# Variants of a helical minibinder against a probable salivary secreted peptide

The starting design is a 63-residue minibinder that lays two helices against its target, a probable salivary secreted peptide from Acalyptratae. All structures and outcomes here are computed predictions, untested at the bench.

Target sequence: MRKILLLLCVLMGLSENVFVEPATIPESHNEVWGARGSGDVLIKREIVKETFKPLRVVSSDYEFRQKADSIVHPRTITQIVVTDIYTDGDGGYASLKSGGPGMDFAVIHLKSQRGHGYHFTIDFYGQ

Starting design: SPEQEMEERLLAKIYEILKKLVPRIQEMLKSGEYSRGEERILKAIMQRYLILMVLIKRLLAEP

This is the structural model for those sequences.
Amino acid sequence: MRKILLLLCVLMGLSENVFVEPATIPESHNEVWGARGSGDVLIKREIVKETFKPLRVVSSDYEFRQKADSIVHPRTITQIVVTDIYTDGDGGYASLKSGGPGMDFAVIHLKSQRGHGYHFTIDFYGQ
Amino acid sequence: SPEQEMEERLLAKIYEILKKLVPRIQEMLKSGEYSRGEERILKAIMQRYLILMVLIKRLLAEP
């Protein structure tokens, strides 16, 4: 019962914050999925960048996968932080396509605005 | 204990339900069928599910 009570308390805290949206439109297109906690480490930092194509949207999928061996075991992802290097509103958009927090892999879809590229840093935290 | 084993089975079932729901939300967001406000709500729900999945894994790993 203790673990279920803790989960219910977290659910109540999450619901208090889930429907509040900031009024401002950010100049950078950042994303955060999940939440890291005590003892979590940075598994990987990746830089993903594509140059623009005139009149076109450029896109790609970034796959984060971890190798399992006798010494290094895959960590559970706890948080993914996508930081947009652009600060002027012209940056692309990141979405979580599959996997992510709670799993040991993630596929992130990266998409530019028409006629623009994108440039993101992606940090993978895990435990 | 029987209570602890029942608790762990319930947590594992909740985790598996969330793991199936997250891809459904991802497909809804991909579809483009929802307004900007509806997409914000879907993203918030997905974020909550992802946080819960991590918490459940941590709880199940404790003795």

The binder's first helix meets the target's N-terminus, where binder Glu7 hydrogen-bonds to the backbone of target Met1 through Ile4, and binder Leu10 and Leu11 rest against that isoleucine. Further along, binder Tyr15 and Gln26 hydrogen-bond to the target backbone at Gly102 and Leu96, respectively.

The second helix spans two surfaces. Its Leu52, Leu55 and Ile56 lie on the target's greasy N-terminal helix, around Leu7, while its Gln47, Leu50, Ile51 and Val54 cover a patch of strands and loops that includes target Trp33, Gly34, Thr78 and Pro101. Binder Arg58 adds a salt bridge to target Asp40. Each trial edits the best design so far, which I call the parent.

Trial 1. It seems that R48E and E62L, when placed together in the parent, are unfavorable to predicted binding. Binder Arg48 lies against target Leu14 and Val18; the glutamate keeps Leu14, gives up Val18 and hydrogen-bonds to the backbone of target Ser15. Binder residue 62 only grazes target Lys3 before and after. I suspect the charge reversal at 48, but the pair cannot be separated, and neither edit is kept.

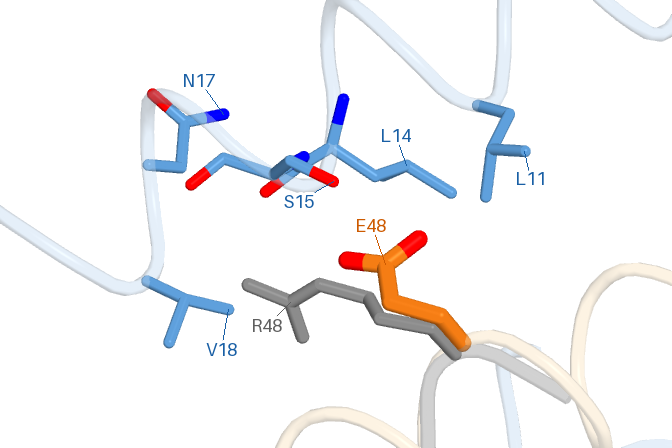
R48E near target Leu14, Ser15 and Val18, with the old side chain gray, the new one orange and target residues blue. Each close-up shows one of several predicted models, with close polar atoms joined by dashes; some don't hold up in repeat predictions, and the text doesn't count them.

Trial 2. With A44L, the binder may well bind far less avidly, as the prediction no longer settles on a pose. Ala44, on the binder's second helix, sits against target Val18. A methyl group allows a close approach, and leucine probably needs more room than this arrangement offers. The alanine stays.

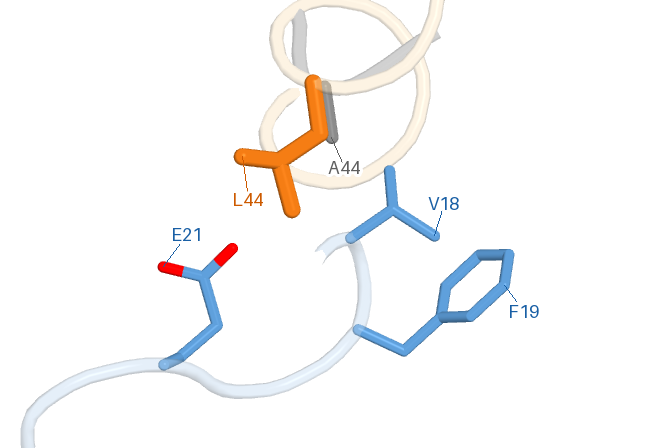
A44L laid onto the parent's pose, with target Val18, Phe19 and Glu21.

Trial 3. When Q47W is introduced into the parent, predicted binding is greatly weakened. Binder Gln47 lies over target Trp33 and Gly34 and hydrogen-bonds to the glycine's backbone. The variant cannot be placed reliably, so I can only infer that a rigid indole fits poorly where a slender amide reaches the main chain.

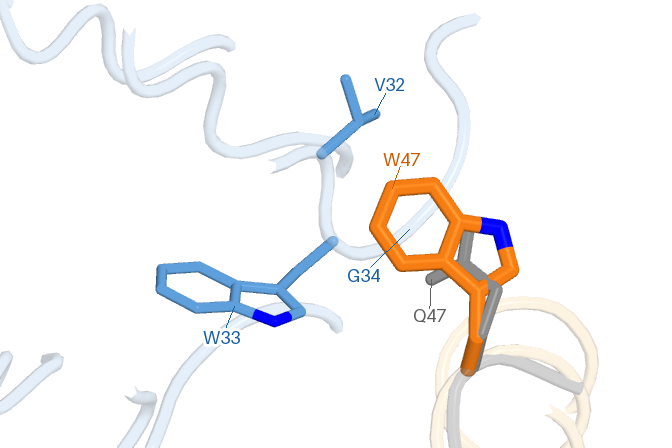
Q47W superposed on the parent's pose, beside target Val32, Trp33 and Gly34.

Trial 4. Flagging L52M with V54N: the modelled complex is probably much looser than the parent's. Binder Leu52 contacts target Leu7 and Leu11, and binder Val54 contacts target Thr78 and Pro101; the variant has no dependable pose. Burying a polar asparagine against proline could be costly, although the methionine may share the blame. Both edits are dropped.

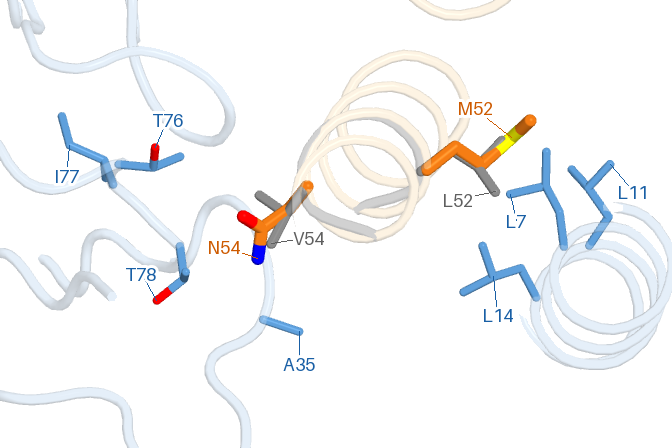
L52M and V54N laid onto the parent's pose, with target Leu7, Leu11, Leu14 and Thr78.

Trial 5. Once L52G is made, the predicted interaction with the target is strengthened. Binder Leu52 presses on target Leu7 and Leu11, whereas glycine merely brushes them and Val10. Around it, binder Ile14 gains target Leu7, binder Leu18 gains target Leu11, and binder Arg48 reaches target Gly13. In exchange, binder Glu8 loses its salt bridge to target Lys3, and binder Ala44 and Ile51 leave target Val18 and Leu14, respectively. Glycine usually costs helix stability, but removing the side chain may let the target's helix settle toward the binder's first helix. This variant becomes the parent.

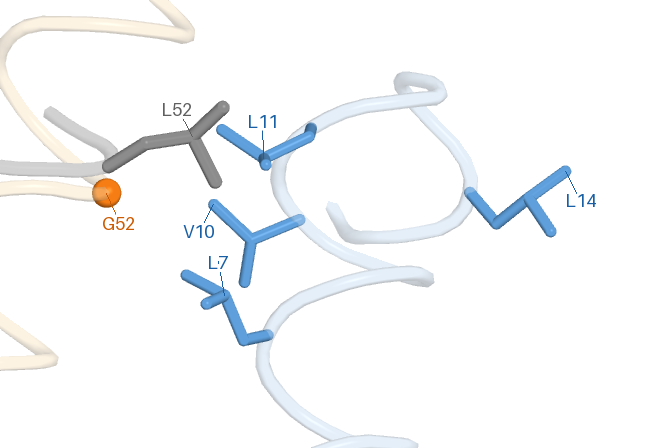
L52G facing target Leu7, Val10, Leu11 and Leu14.

Trial 6. L59W, placed in the new parent, seems highly unfavorable to computed binding. Leu59, near the end of the binder's second helix, leans on target Lys3 and hydrogen-bonds to it through its own backbone. No convincing pose emerges with tryptophan. It offers the same backbone groups, so its bulk is the likelier problem.

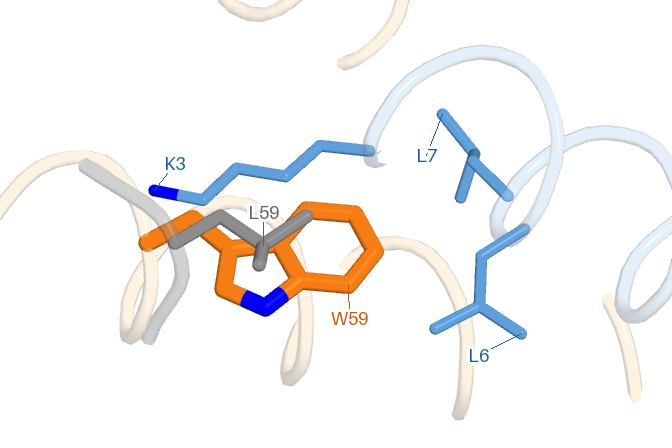
L59W with target Lys3, Leu6 and Leu7.

Trial 7. With R58P, the binder is expected to bind much less avidly. Binder Arg58 forms a salt bridge with target Asp40 and both touches and hydrogen-bonds to target Gln127; proline makes no lasting contact. Binder Glu7 and Leu11 also lose their hold on target Lys3, though binder Tyr49 picks up target Leu11. Proline lacks the amide hydrogen a helix needs, and these distant changes suggest a distortion that goes beyond the missing charge.

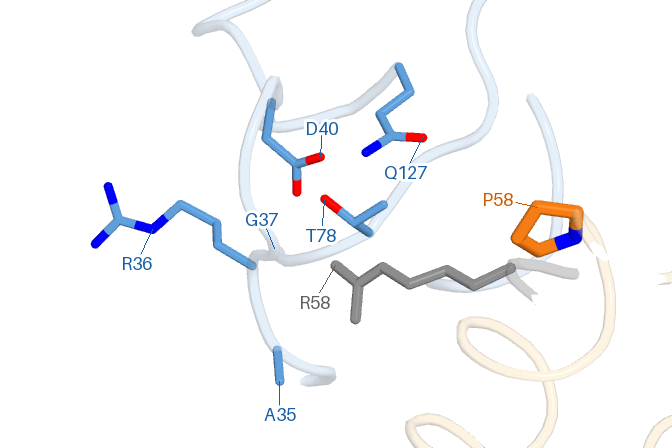
R58P near target Arg36, Asp40, Thr78 and Gln127.

Trial 8. When E62W is introduced, modelled binding is sharply weakened. In this parent Glu62, in the binder's C-terminal tail, pairs with target Lys3, while the tryptophan finds no steady partner. Binder Leu11 gains target Leu7, and binder Leu18 loses target Leu11. These modest changes do not explain so large a drop, and the edit is set aside.

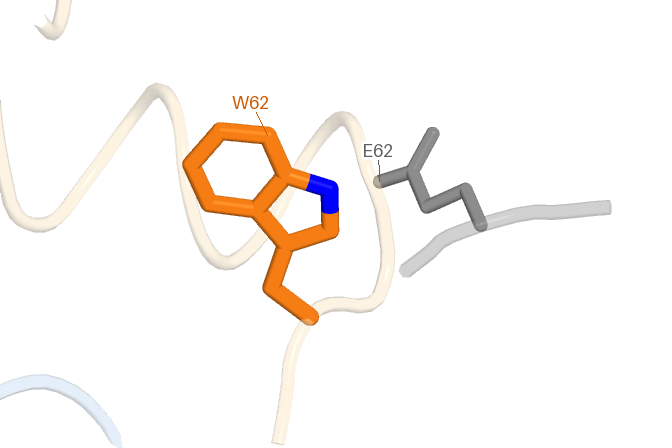
E62W, with the old binder laid onto the new pose and no target residue close enough to draw.

Trial 9. Flagging K19E with L50I: by prediction, probably far looser than the parent. Binder Lys19 rests on target Met103 and binder Leu50 on Pro101 of the same target loop, and the variant finds no reliable placement. One edit shortens a side chain and reverses its charge, and the other puts a branch next to the helix backbone. Either could disturb the fit against this loop.

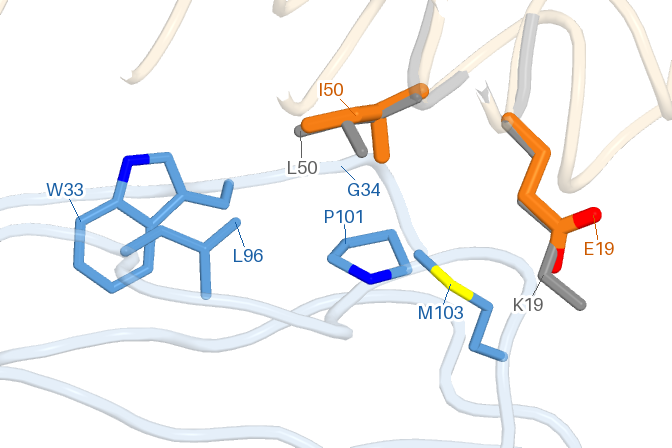
L50I and K19E laid onto the parent's pose, with target Trp33, Leu96, Pro101 and Met103.

Trial 10. Once K19W is made, the computed interaction is severely undermined. Lysine's flexible chain can lie along target Met103, and although an aromatic ring often suits methionine, this variant yields no trustworthy pose. The indole may simply be too large. Binder position 19 is therefore sensitive by itself, though that does not tell us which edit mattered in trial 9.

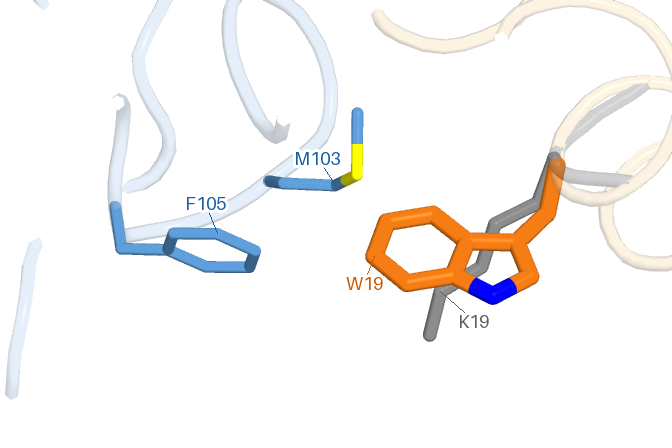
K19W superposed on the parent's pose, beside target Met103 and Phe105.

Trial 11. It seems that Q26E is strongly unfavorable to predicted binding. Binder Gln26 hydrogen-bonds to the backbone of target Leu96, in a strand, and with glutamate the complex is no longer well defined. The two side chains are nearly the same shape, which points to chemistry: a carboxylate cannot donate a hydrogen bond to a backbone carbonyl, and it is harder to strip of water.

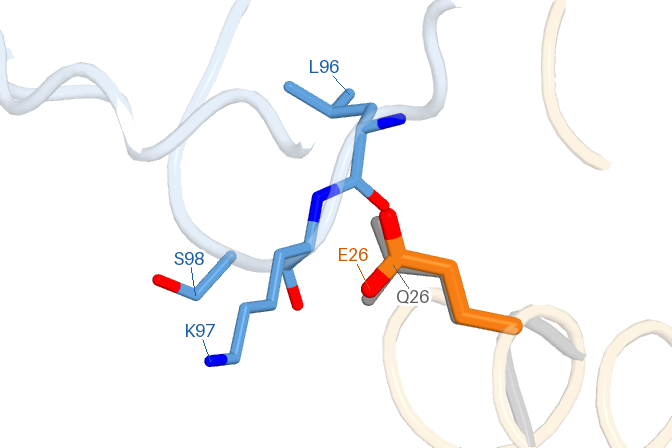
Q26E laid onto the parent's pose, along target Leu96, Lys97 and Ser98.

Trial 12. With E8N and L55T, the binder may well bind more avidly, according to the prediction. Binder Glu8 has no stable contact in the parent, whereas asparagine hydrogen-bonds to target Lys3. Binder Leu55 lies against target Leu6, Leu7 and Val10, and the smaller threonine only skims the last two. Binder Leu11 gains target Leu7 as binder Leu18 loses target Leu11. The benefit could come from the new hydrogen bond, from more room for the target's helix, or from both. The pair is carried forward.

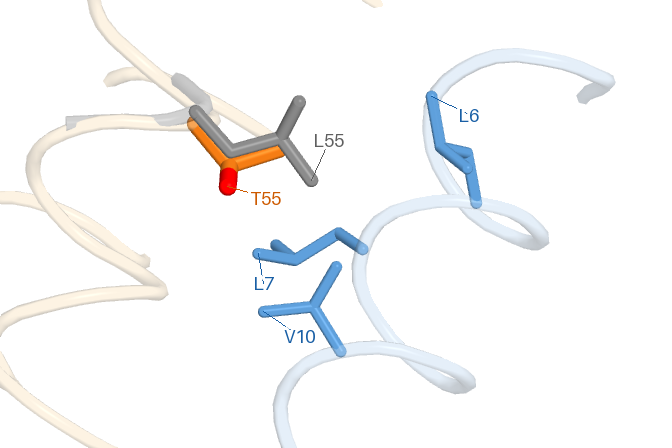
L55T facing target Leu6, Leu7 and Val10.

Trial 13. When R24M is introduced into this parent, predicted binding is left essentially unchanged. Neither arginine nor methionine at this position on the binder's first helix engages the target consistently, which probably explains the indifference. Binder Leu50 picks up target Trp33 without evident benefit, and the parent keeps Arg24.

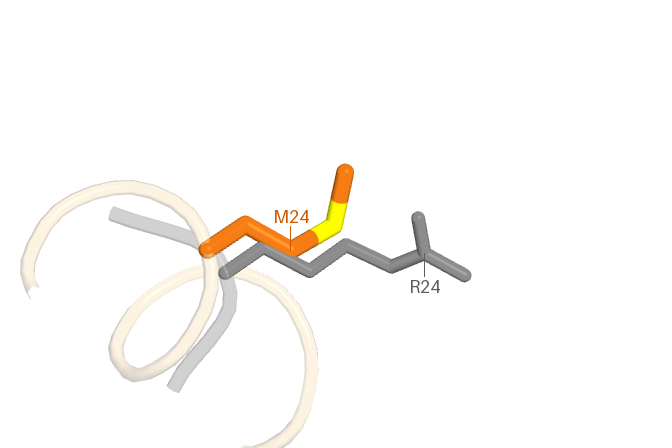
R24M, with no target residue near enough to draw.

Trial 14. Flagging R48L: computed binding is probably much looser than the parent's. Binder Arg48 now hydrogen-bonds to the backbone of target Val10 and lies against target Gly13, at the end of the target's helix. The leucine variant has no credible pose. With trial 1, this hints that a long, positive side chain suits the site, as it often does near a helix's C-terminal carbonyls.

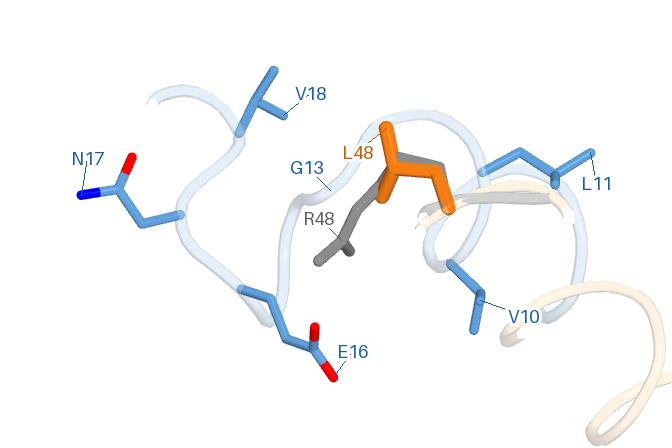
R48L laid onto the parent's pose, with target Val10, Leu11, Gly13 and Glu16.

Trial 15. Once K30M is made, the modelled interaction is strengthened. Lys30, at the far end of the binder's first helix, has no persistent contact, but methionine settles against target Lys97 and His109. Binder Gln26 shifts too, trading its backbone hydrogen bond at target Leu96 for one at Gly99 and lying along target Lys97 and Ser98. An uncharged side chain can plausibly nestle against the target lysine's hydrocarbon stem where another lysine would be repelled. K30M joins the parent.

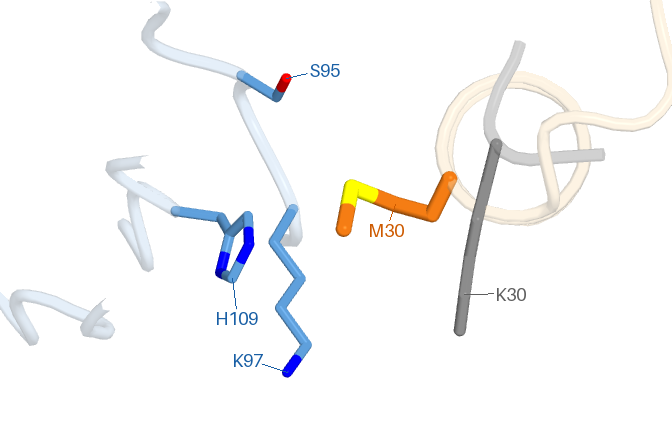
K30M beside target Ser95, Lys97 and His109.

Trial 16. It seems that E62M, when placed in the parent, is inconsequential for predicted binding. Binder Glu62 here forms a salt bridge with target Arg2, and methionine gives that up for a glancing touch on target Lys3. An ion pair on a presumably mobile tail may be worth little, since water competes well for both charges. The glutamate is retained.

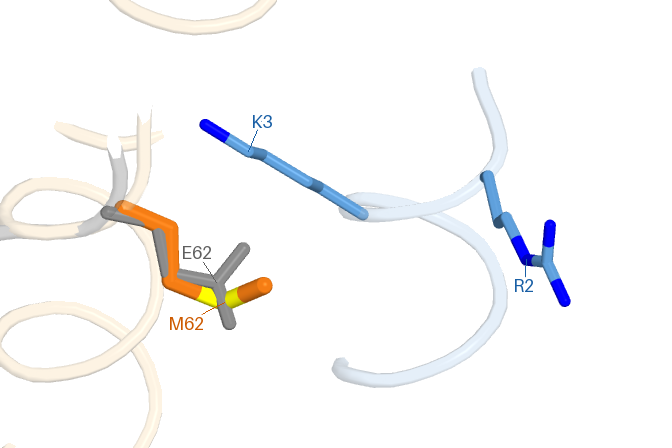
E62M near target Arg2 and Lys3.

Trial 17. With E62F, the binder is expected to bind much as before. Phenylalanine likewise forfeits the salt bridge to target Arg2 and only brushes target Lys3, and it is not kept. Neither lost charge nor an aromatic ring as such seems to account for E62W in trial 8, although that edit was made in a different parent.

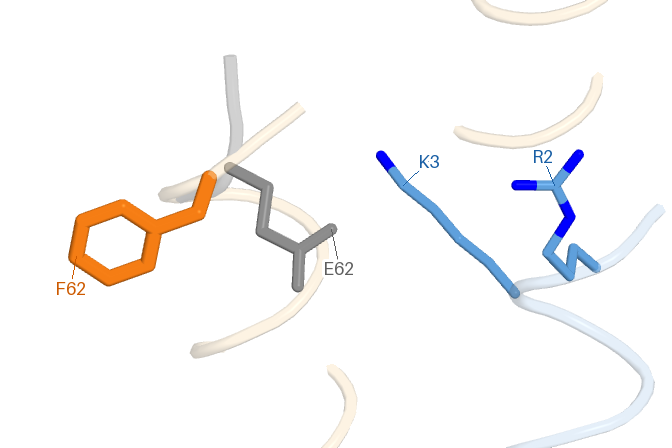
E62F near target Arg2 and Lys3.

Trial 18. When R58K is introduced, computed binding stays about the same. Binder Arg58 pairs with target Asp40 and hydrogen-bonds to target Gln127, while lysine keeps only a faint contact with Gln127. Those polar interactions apparently contribute little overall, which supports reading the proline result as a backbone effect. The parent is unchanged.

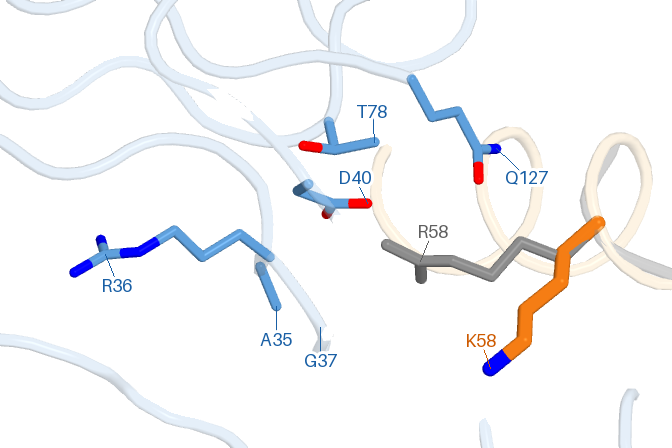
R58K with target Gly37, Asp40, Thr78 and Gln127.

Trial 19. Flagging I51V with R58L: probably indistinguishable from the parent in predicted binding. Valine at binder position 51 covers target Val10, Gly34 and Ala35 just as isoleucine does. Leucine at 58 replaces arginine's polar interactions with packing against target Gln127, and binder Lys57 gains target Thr76. Binder Arg48 loses target Val10 and Gly13, so those contacts alone may not explain the cost of R48L. The edits could be individually neutral or could offset each other, and neither is kept.

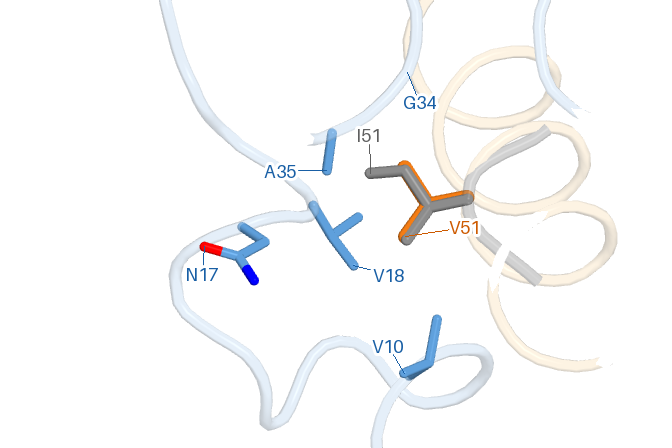
I51V among target Val10, Val18, Gly34 and Ala35.

The best design overall comes from trial 15 and carries E8N, K30M, L52G and L55T. It ranks far above the start in predicted binding, and its interface is modelled with confidence.

Final design: SPEQEMENRLLAKIYEILKKLVPRIQEMLMSGEYSRGEERILKAIMQRYLIGMVTIKRLLAEP

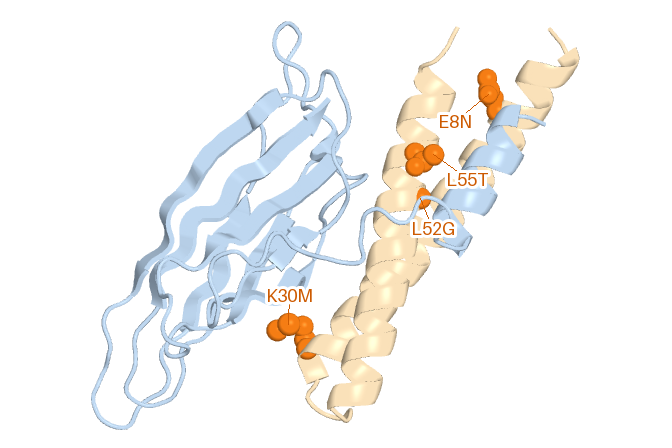
The whole final complex, with the target pale blue, the binder pale orange and the side chains that differ from the start as orange spheres.

The predictions favor a binder that holds the target's N-terminal helix without crowding it. Binder Glu7 meets the backbone at the start of that helix, and binder Leu10, Leu11, Ile14, Ile56 and Leu59 give it an aliphatic bed. Glycine is preferred to leucine at binder position 52, and Asn8 with Thr55 is favored as a pair.

Across the target's strands and loops, the favored design reaches the backbone with neutral hydrogen-bonding side chains, its Tyr15, Gln26 and Gln47. Moderate hydrophobic residues do the packing: binder Leu50 and Val54 on target Pro101, binder Ile51 on target Gly34 and Ala35, and binder Met30 on target Lys97 and His109.

On the binder, the predictions argue against leucine in place of Ala44 or Arg48, glutamate at 26, proline at 58, and tryptophan at 19, 47, 59 or 62. They tolerate methionine at 24 and, with suitable replacements, the loss of the salt bridges at 58 and 62. For this target they put close fit and hydrogen bonds to the backbone ahead of added bulk or charge pairing.